The starting design is a 119-residue nanobody modelled against a carrier domain-containing protein from Actinomycetes, with all three CDRs and a little framework resting on a patch of helices and loops.

Target sequence: MAALSQEEIRRRIGEYIEQQFLGESEVSELTDDTPLLEWSVLTSMNTSLLLSFIRTELGVVVPPTHITGRHFANLAAITDMVYSLAPQPAA

Starting nanobody: EVQLVESGGGVVQPGRSLRLSCAASGFTLSNLLMSWVRQAPGKGLEWIGDIFPDGSTIYNPSLKSLVTISRDDSTNTLYLQMNSLRAEDTAIYYCAKLDVSREYLGILWGKGTLVTVSS

In silico complex, binder last:
Amino acid sequence: MAALSQEEIRRRIGEYIEQQFLGESEVSELTDDTPLLEWSVLTSMNTSLLLSFIRTELGVVVPPTHITGRHFANLAAITDMVYSLAPQPAA
Amino acid sequence: EVQLVESGGGVVQPGRSLRLSCAASGFTLSNLLMSWVRQAPGKGLEWIGDIFPDGSTIYNPSLKSLVTISRDDSTNTLYLQMNSLRAEDTAIYYCAKLDVSREYLGILWGKGTLVTVSS
């Protein structure tokens, strides 16, 4: 797996959410601070798909200890969590 | 009503294999990320592995060679196969599902099934 920058992680996750989830919601614009839970952008089903995308396309497995409302509250929080879990290059 | 019921636990000798089941009701198991976790006496929760909606699996690297997660969509049942059991595998084993609402994202746990590995 190639190491991804935080900026690239944010971009890929943001594009996935915009392309796959926002067409079925009333949210017209995704920002880093869009409240994904409060505005019902995330559901049990589409969050499961998002986690699958993160694993297959970004190479990051999110453990149950990180599957929390705080980490999934908005795009910035998801990005920070995924980056912290991503493989790091050797020093 | 959403329920997860684990079964198949019991006392087994070291070196043996055991298959655990998780019967799901109230939702379609294959639509969601599902997990197995365990908790040994006096220790925290340890993640075993996940199965994703597309059927692919990922495992805790320390357990990867010893466990297999599968599911049967026709019976809405999740399985954990464990091989070459050791005393340190003694734990309560739980299946888990992702649970999301407007103000909550977390994991719903089953009731657990106890596996005791003892000679």

Every structure and binding effect here is computed rather than measured. Numbering runs sequentially along each chain and follows no antibody scheme.

CDR1 lies across target S44, M45, S48 and L51, while CDR2 covers target L51, S52, R55 and V61. The binder's framework W47 rests against target V61 and P64. CDR3 sets V100 against target L42, T43 and S44, and tucks L105 among target L37, I67, T68 and F72. Each mutant is made from, and compared with, the best design so far, the incumbent.

Basically, F52W with I58Q pushes predicted binding downward. The tryptophan still covers target L51, S52 and R55, and the glutamine still meets target V61, but binder L33 loses target L51. The larger ring may displace its neighbour, or the polar amide may suit valine poorly.

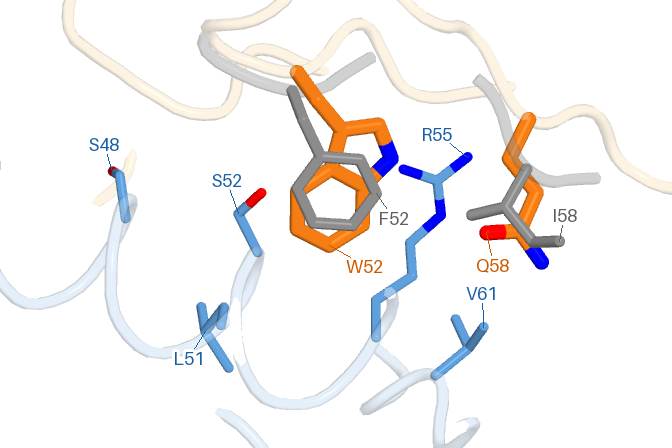
F52W and I58Q near target S48, L51, S52, R55 and V61, with old side chains gray, new ones orange and target residues blue. These views use one predicted model apiece and draw its polar contacts as dashes; a bond that most other predictions lack is treated as absent in the text.

Taken as a pair, L33R and L105Y may well leave the binder holding far less tightly, by prediction. Binder L33 lay on target L51, and L105 among target L37, I67, T68 and F72. The mutant cannot be placed reliably, so a buried charge or an oversized ring is only a plausible cause.

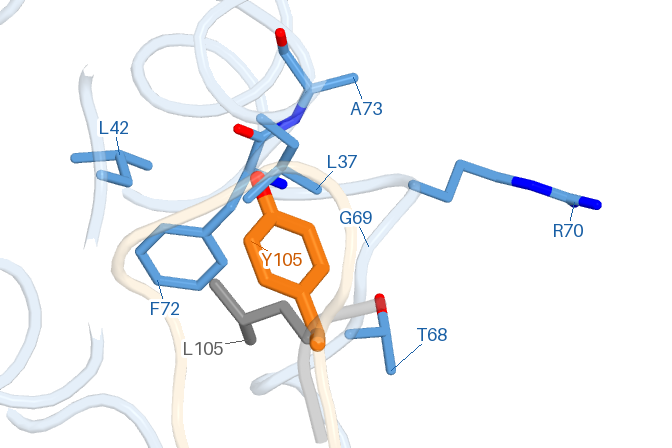
L105Y, laid onto the incumbent's pose, near target L37, T68, G69 and F72.

Carrying L105I, the binder is predicted to bind better, and this mutant becomes the incumbent. Isoleucine keeps the same packing partners, although backbone hydrogen bonds to target G69 and, from binder R102, to target E38 disappear. In exchange, binder L98, V100 and E103 pick up target I67, T47 and E38, respectively. Branching next to the backbone may seat the whole loop more snugly.

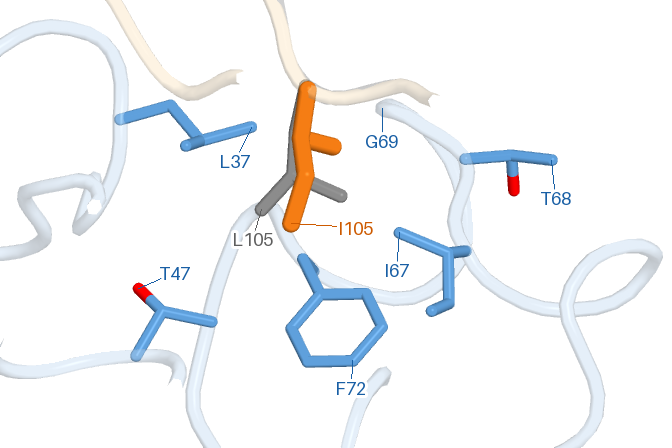
L105I among target L37, I67, T68, G69 and F72.

With I105M, the modelled binder appears to hold less tightly. Methionine retains isoleucine's partners and reaches target T47, which binder V100 gives up. Its reach probably does not make up for the loss of a compact, less flexible side chain.

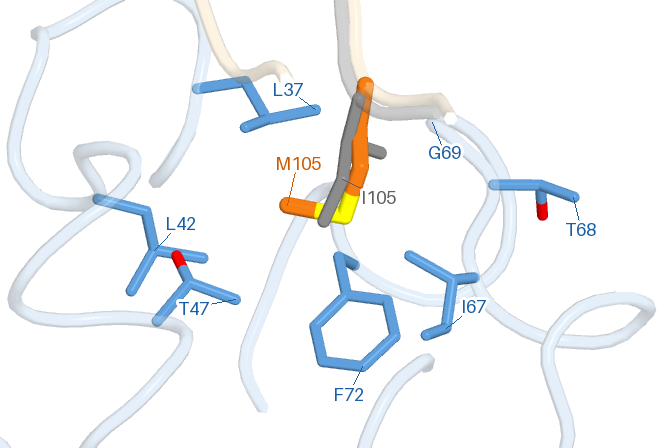
I105M among target L37, T47, I67, T68 and F72.

For L98W, the computed effect is strongly unfavorable. The leucine fits against target T47, S48 and I67, whereas the tryptophan mutant finds no convincing placement. There is probably too little room for an indole so near the middle of the interface.

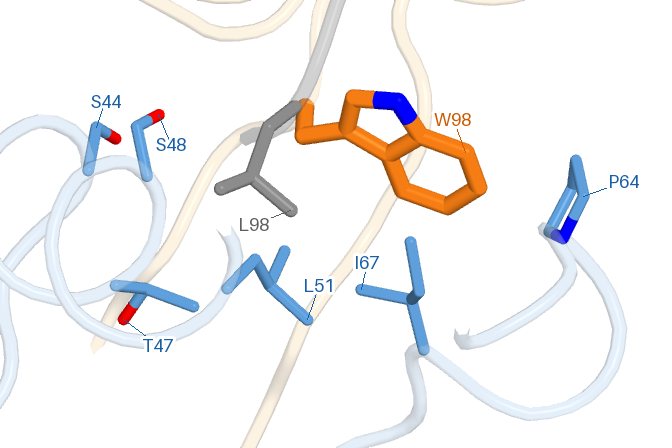
L98W near target T47, S48, L51 and I67.

When P53S and D54R go in together, the predicted interaction suffers. Proline rested on target S48 and L49, and serine merely grazes L49. Aspartate lay at the edge of target S52 and R55, while arginine makes no lasting contact. Lost proline packing and a positive charge near target R55 could both contribute.

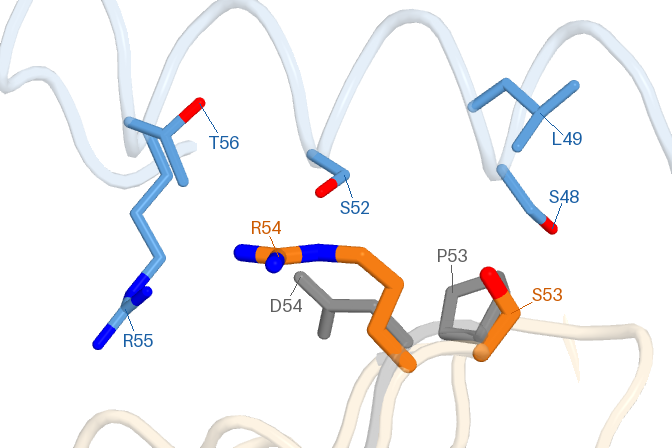
P53S and D54R beside target S48, L49, S52 and R55.

I105V moves predicted binding essentially nowhere, so isoleucine stays. Valine keeps target L37, I67 and T68 and trades F72 for G69. Among the shifts elsewhere, binder V100 gains a backbone-to-backbone hydrogen bond with target S44, and binder E103 leaves target E38. The tie fits a preference for beta-branched side chains here.

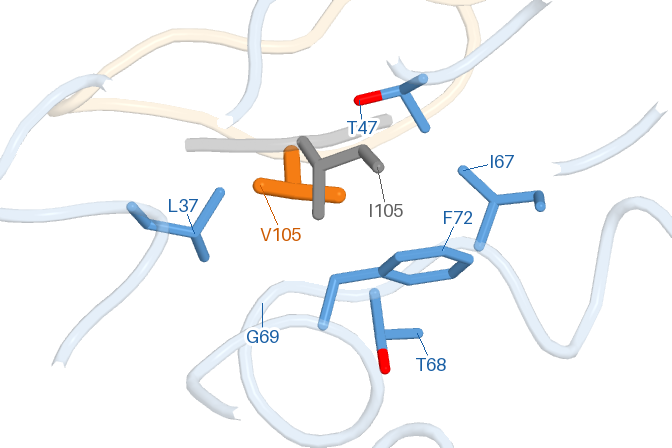
I105V among target L37, I67, T68, G69 and F72.

Taken together, I105R and G106S are expected to loosen binding greatly. Isoleucine occupied a largely nonpolar site and glycine just brushed target I67, but the mutant has no trustworthy pose to compare. Burying arginine is a likely cost, though the loop may also need glycine's freedom.

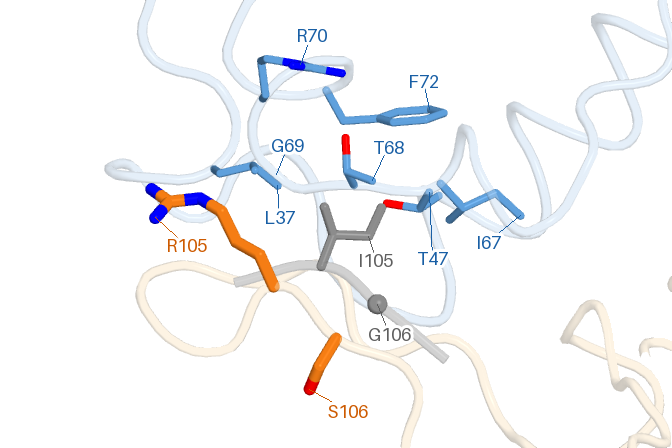
I105R and G106S near target L37, I67, T68 and F72.

Carrying L32Y and I58T, the binder is computed to bind worse than the incumbent. Tyrosine sits on target S44 just as leucine did, while threonine lets go of target R55 and V61. That lost packing is the visible suspect, although the tyrosine may share the blame.

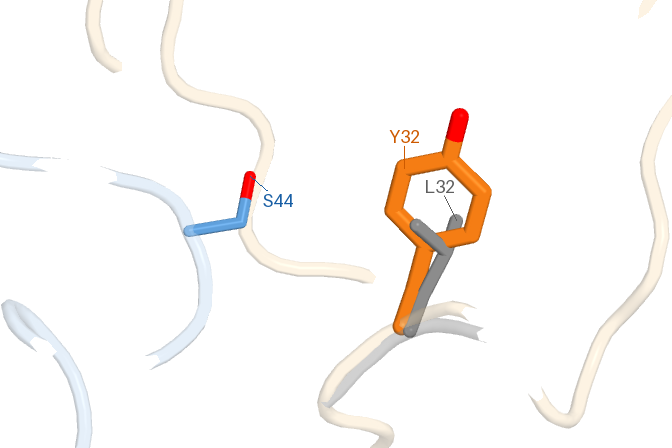
L32Y beside target S44, with the earlier binder laid onto the new pose.

With L32H and S101M, binding appears weaker in the model. Histidine only skims target S44 and S48, where leucine pressed against S44. Methionine, like the serine before it, hardly reaches target L37, so it seems to offer nothing in return.

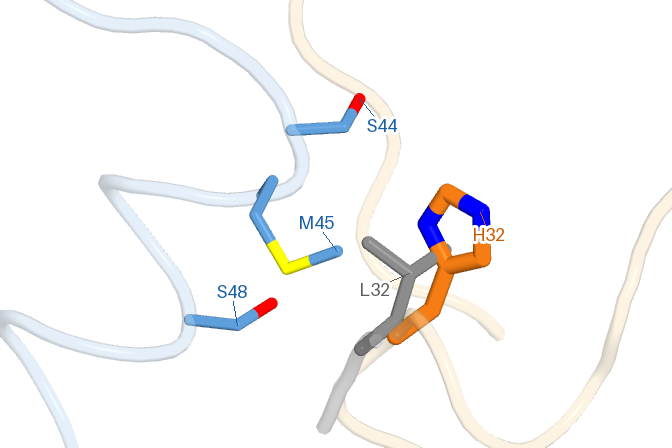
L32H beside target S44, M45 and S48.

The predicted effect of L98D is highly unfavorable. No dependable pose emerges, but aspartate would put a charge where leucine covered target T47, S48 and I67. Alongside the tryptophan result, this suggests a site that is particular about both size and polarity.

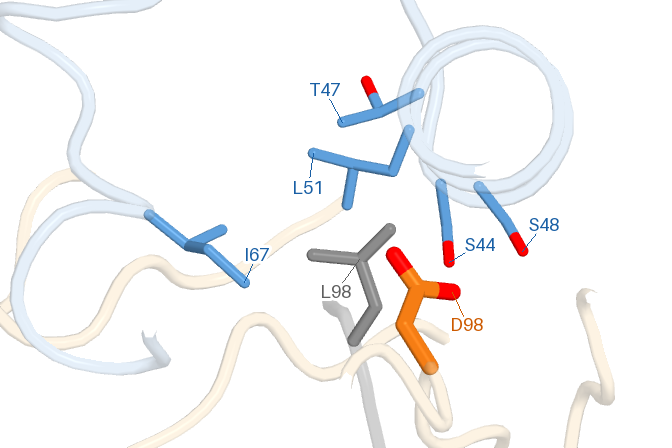
L98D near target T47, S48, L51 and I67.

With F52L and V100S combined, the modelled interaction suffers badly, and the binder's position becomes uncertain. Phenylalanine covered target L51, S52 and R55, and valine lay against target L42, T43, S44 and T47. Stripping nonpolar surface from both CDR2 and CDR3 is presumably too much, though the two costs cannot be separated.

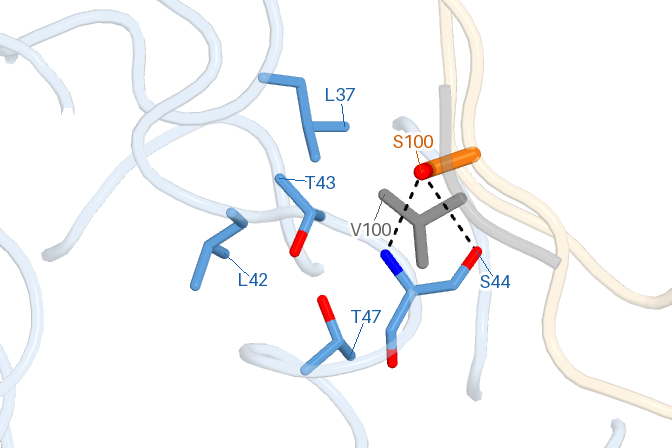
V100S near target L42, T43, S44 and T47.

Basically, D99N leaves predicted binding where it is, and the incumbent stands. Acid and amide alike only brush target S44, and binder L32 gains target M45 to no evident benefit. The charge at this position seems to matter little.

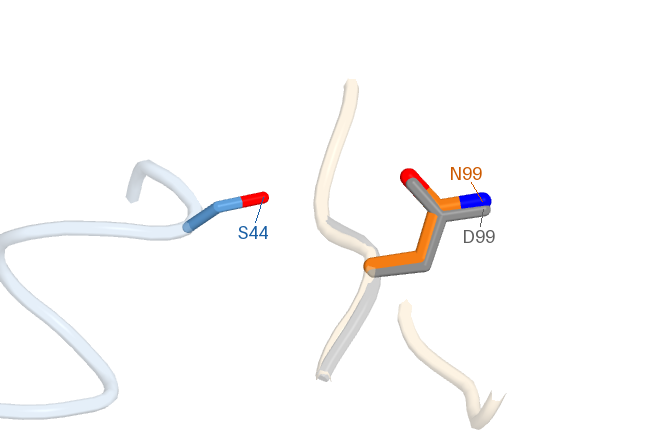
D99N beside target S44.

Taken jointly, F52Y and E103G may well tighten binding, according to the prediction, and both are carried forward. Tyrosine keeps the ring's contacts with target L51, S52 and R55. Glycine removes a negative charge that sat close to target E38 and forms a backbone hydrogen bond with target L37. Meanwhile binder L32 gains target M45, and binder V100 loses target T47. Relief of repulsion is an attractive explanation, but neither substitution is tested alone.

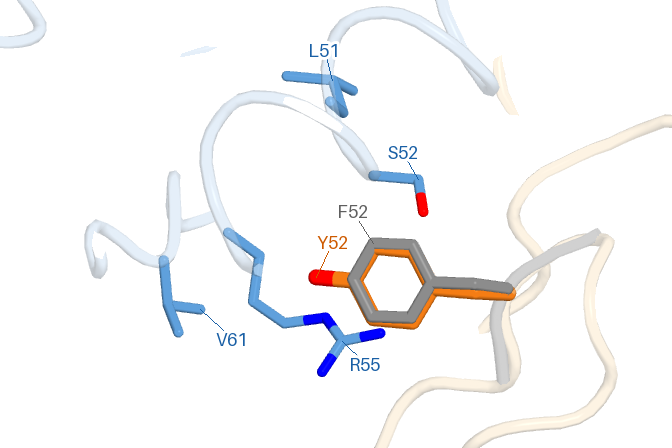
F52Y against target L51, S52, R55 and V61.

Carrying Y52L, the binder is expected to bind worse. Leucine holds on to target S52 but loses L51 and R55. Because this is a single substitution, it argues more directly that a broad aromatic face is needed to span this stretch of helix.

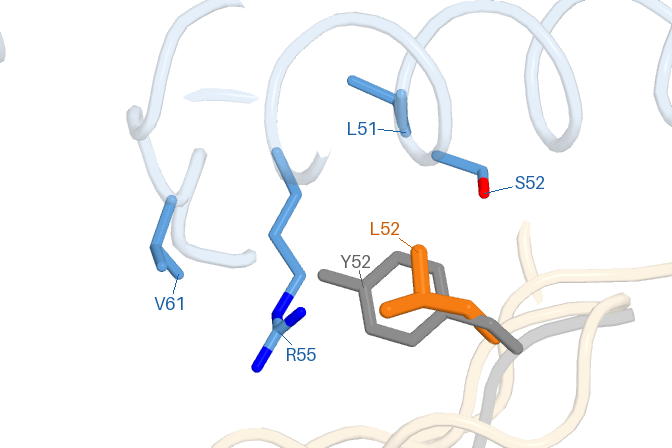
Y52L beside target L51, S52, R55 and V61.

With L33F and I107F, the modelled binder appears to grip more tightly, and the pair joins the incumbent. Binder F33 keeps the backbone hydrogen bond to target S48 and the packing on S48 and L51, and now reaches I67. Binder F107 keeps target I67 and adds P64. Either ring, or both, may be covering nonpolar surface that was left open.

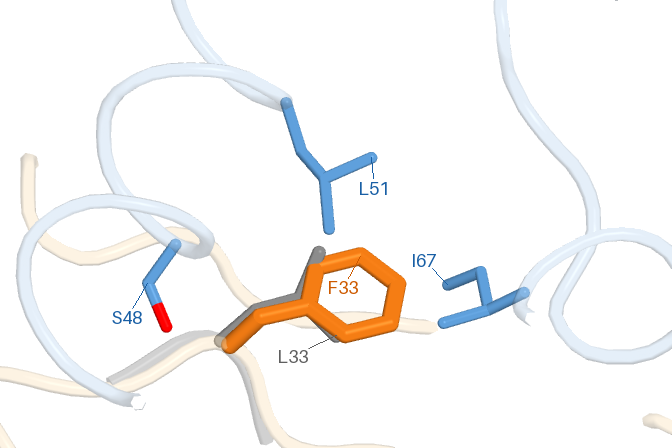
L33F against target S48, L51 and I67.

For I58V, the computed effect is neutral, and isoleucine is retained. Valine loses target R55 but still rests on target V61, which suggests that the nonpolar contact with V61 is the more useful part.

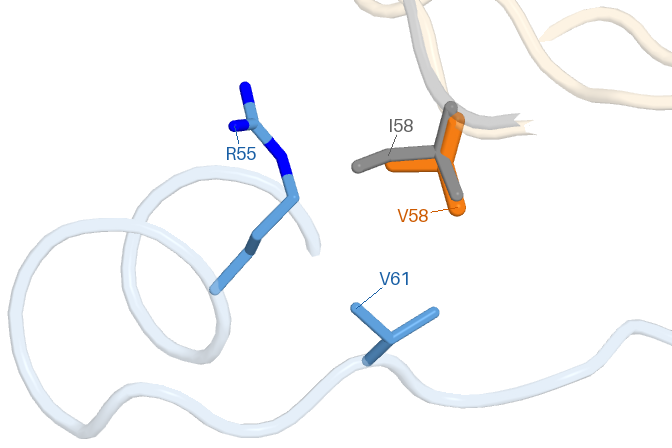
I58V beside target R55 and V61.

The best design of the series carries L33F, F52Y, E103G, L105I and I107F. It is predicted to bind far better than the start, with a confidently modelled interface.

Final nanobody: EVQLVESGGGVVQPGRSLRLSCAASGFTLSNLFMSWVRQAPGKGLEWIGDIYPDGSTIYNPSLKSLVTISRDDSTNTLYLQMNSLRAEDTAIYYCAKLDVSRGYIGFLWGKGTLVTVSS

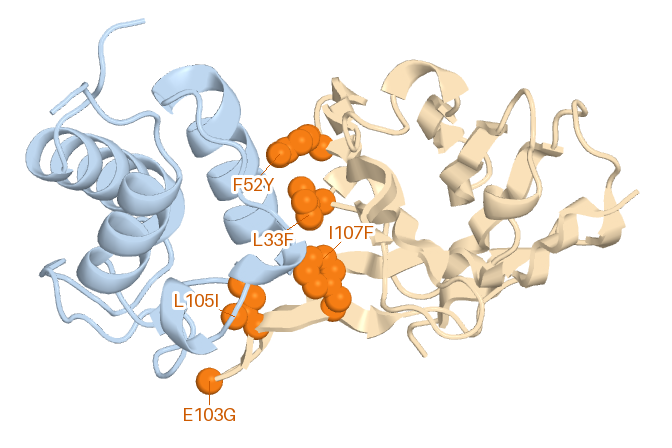
The whole final complex, with the target pale blue, the binder pale orange and the side chains that differ from the start as orange spheres.

Against this target, the predictions favor a largely nonpolar surface with carefully sized side chains. In CDR3, that means beta-branched isoleucine or valine at binder 105, facing target L37, I67 and T68, and leucine at binder 98, over target T47 and S48. Binder V100 holds the stretch around target S44, though it is only ever changed as part of a pair. In CDR2, they favor phenylalanine or tyrosine at 52, across target L51, S52 and R55, and isoleucine or valine at 58, on target V61. Binder P53 and D54 seem worth keeping, the latter forming a salt bridge with target R55 in the final model. Phenylalanines at binder 33 and 107, around target I67, are favored as a pair, as is glycine at 103 together with tyrosine at 52.

The predictions disfavor an indole or an acid at binder 98, methionine at 105 and leucine at 52. Less certainly, since the evidence comes from paired substitutions, they also argue against arginine at binder 33 or 105, tyrosine at 105, polar replacements at 32, 58 or 100, and an acidic side chain beside target E38.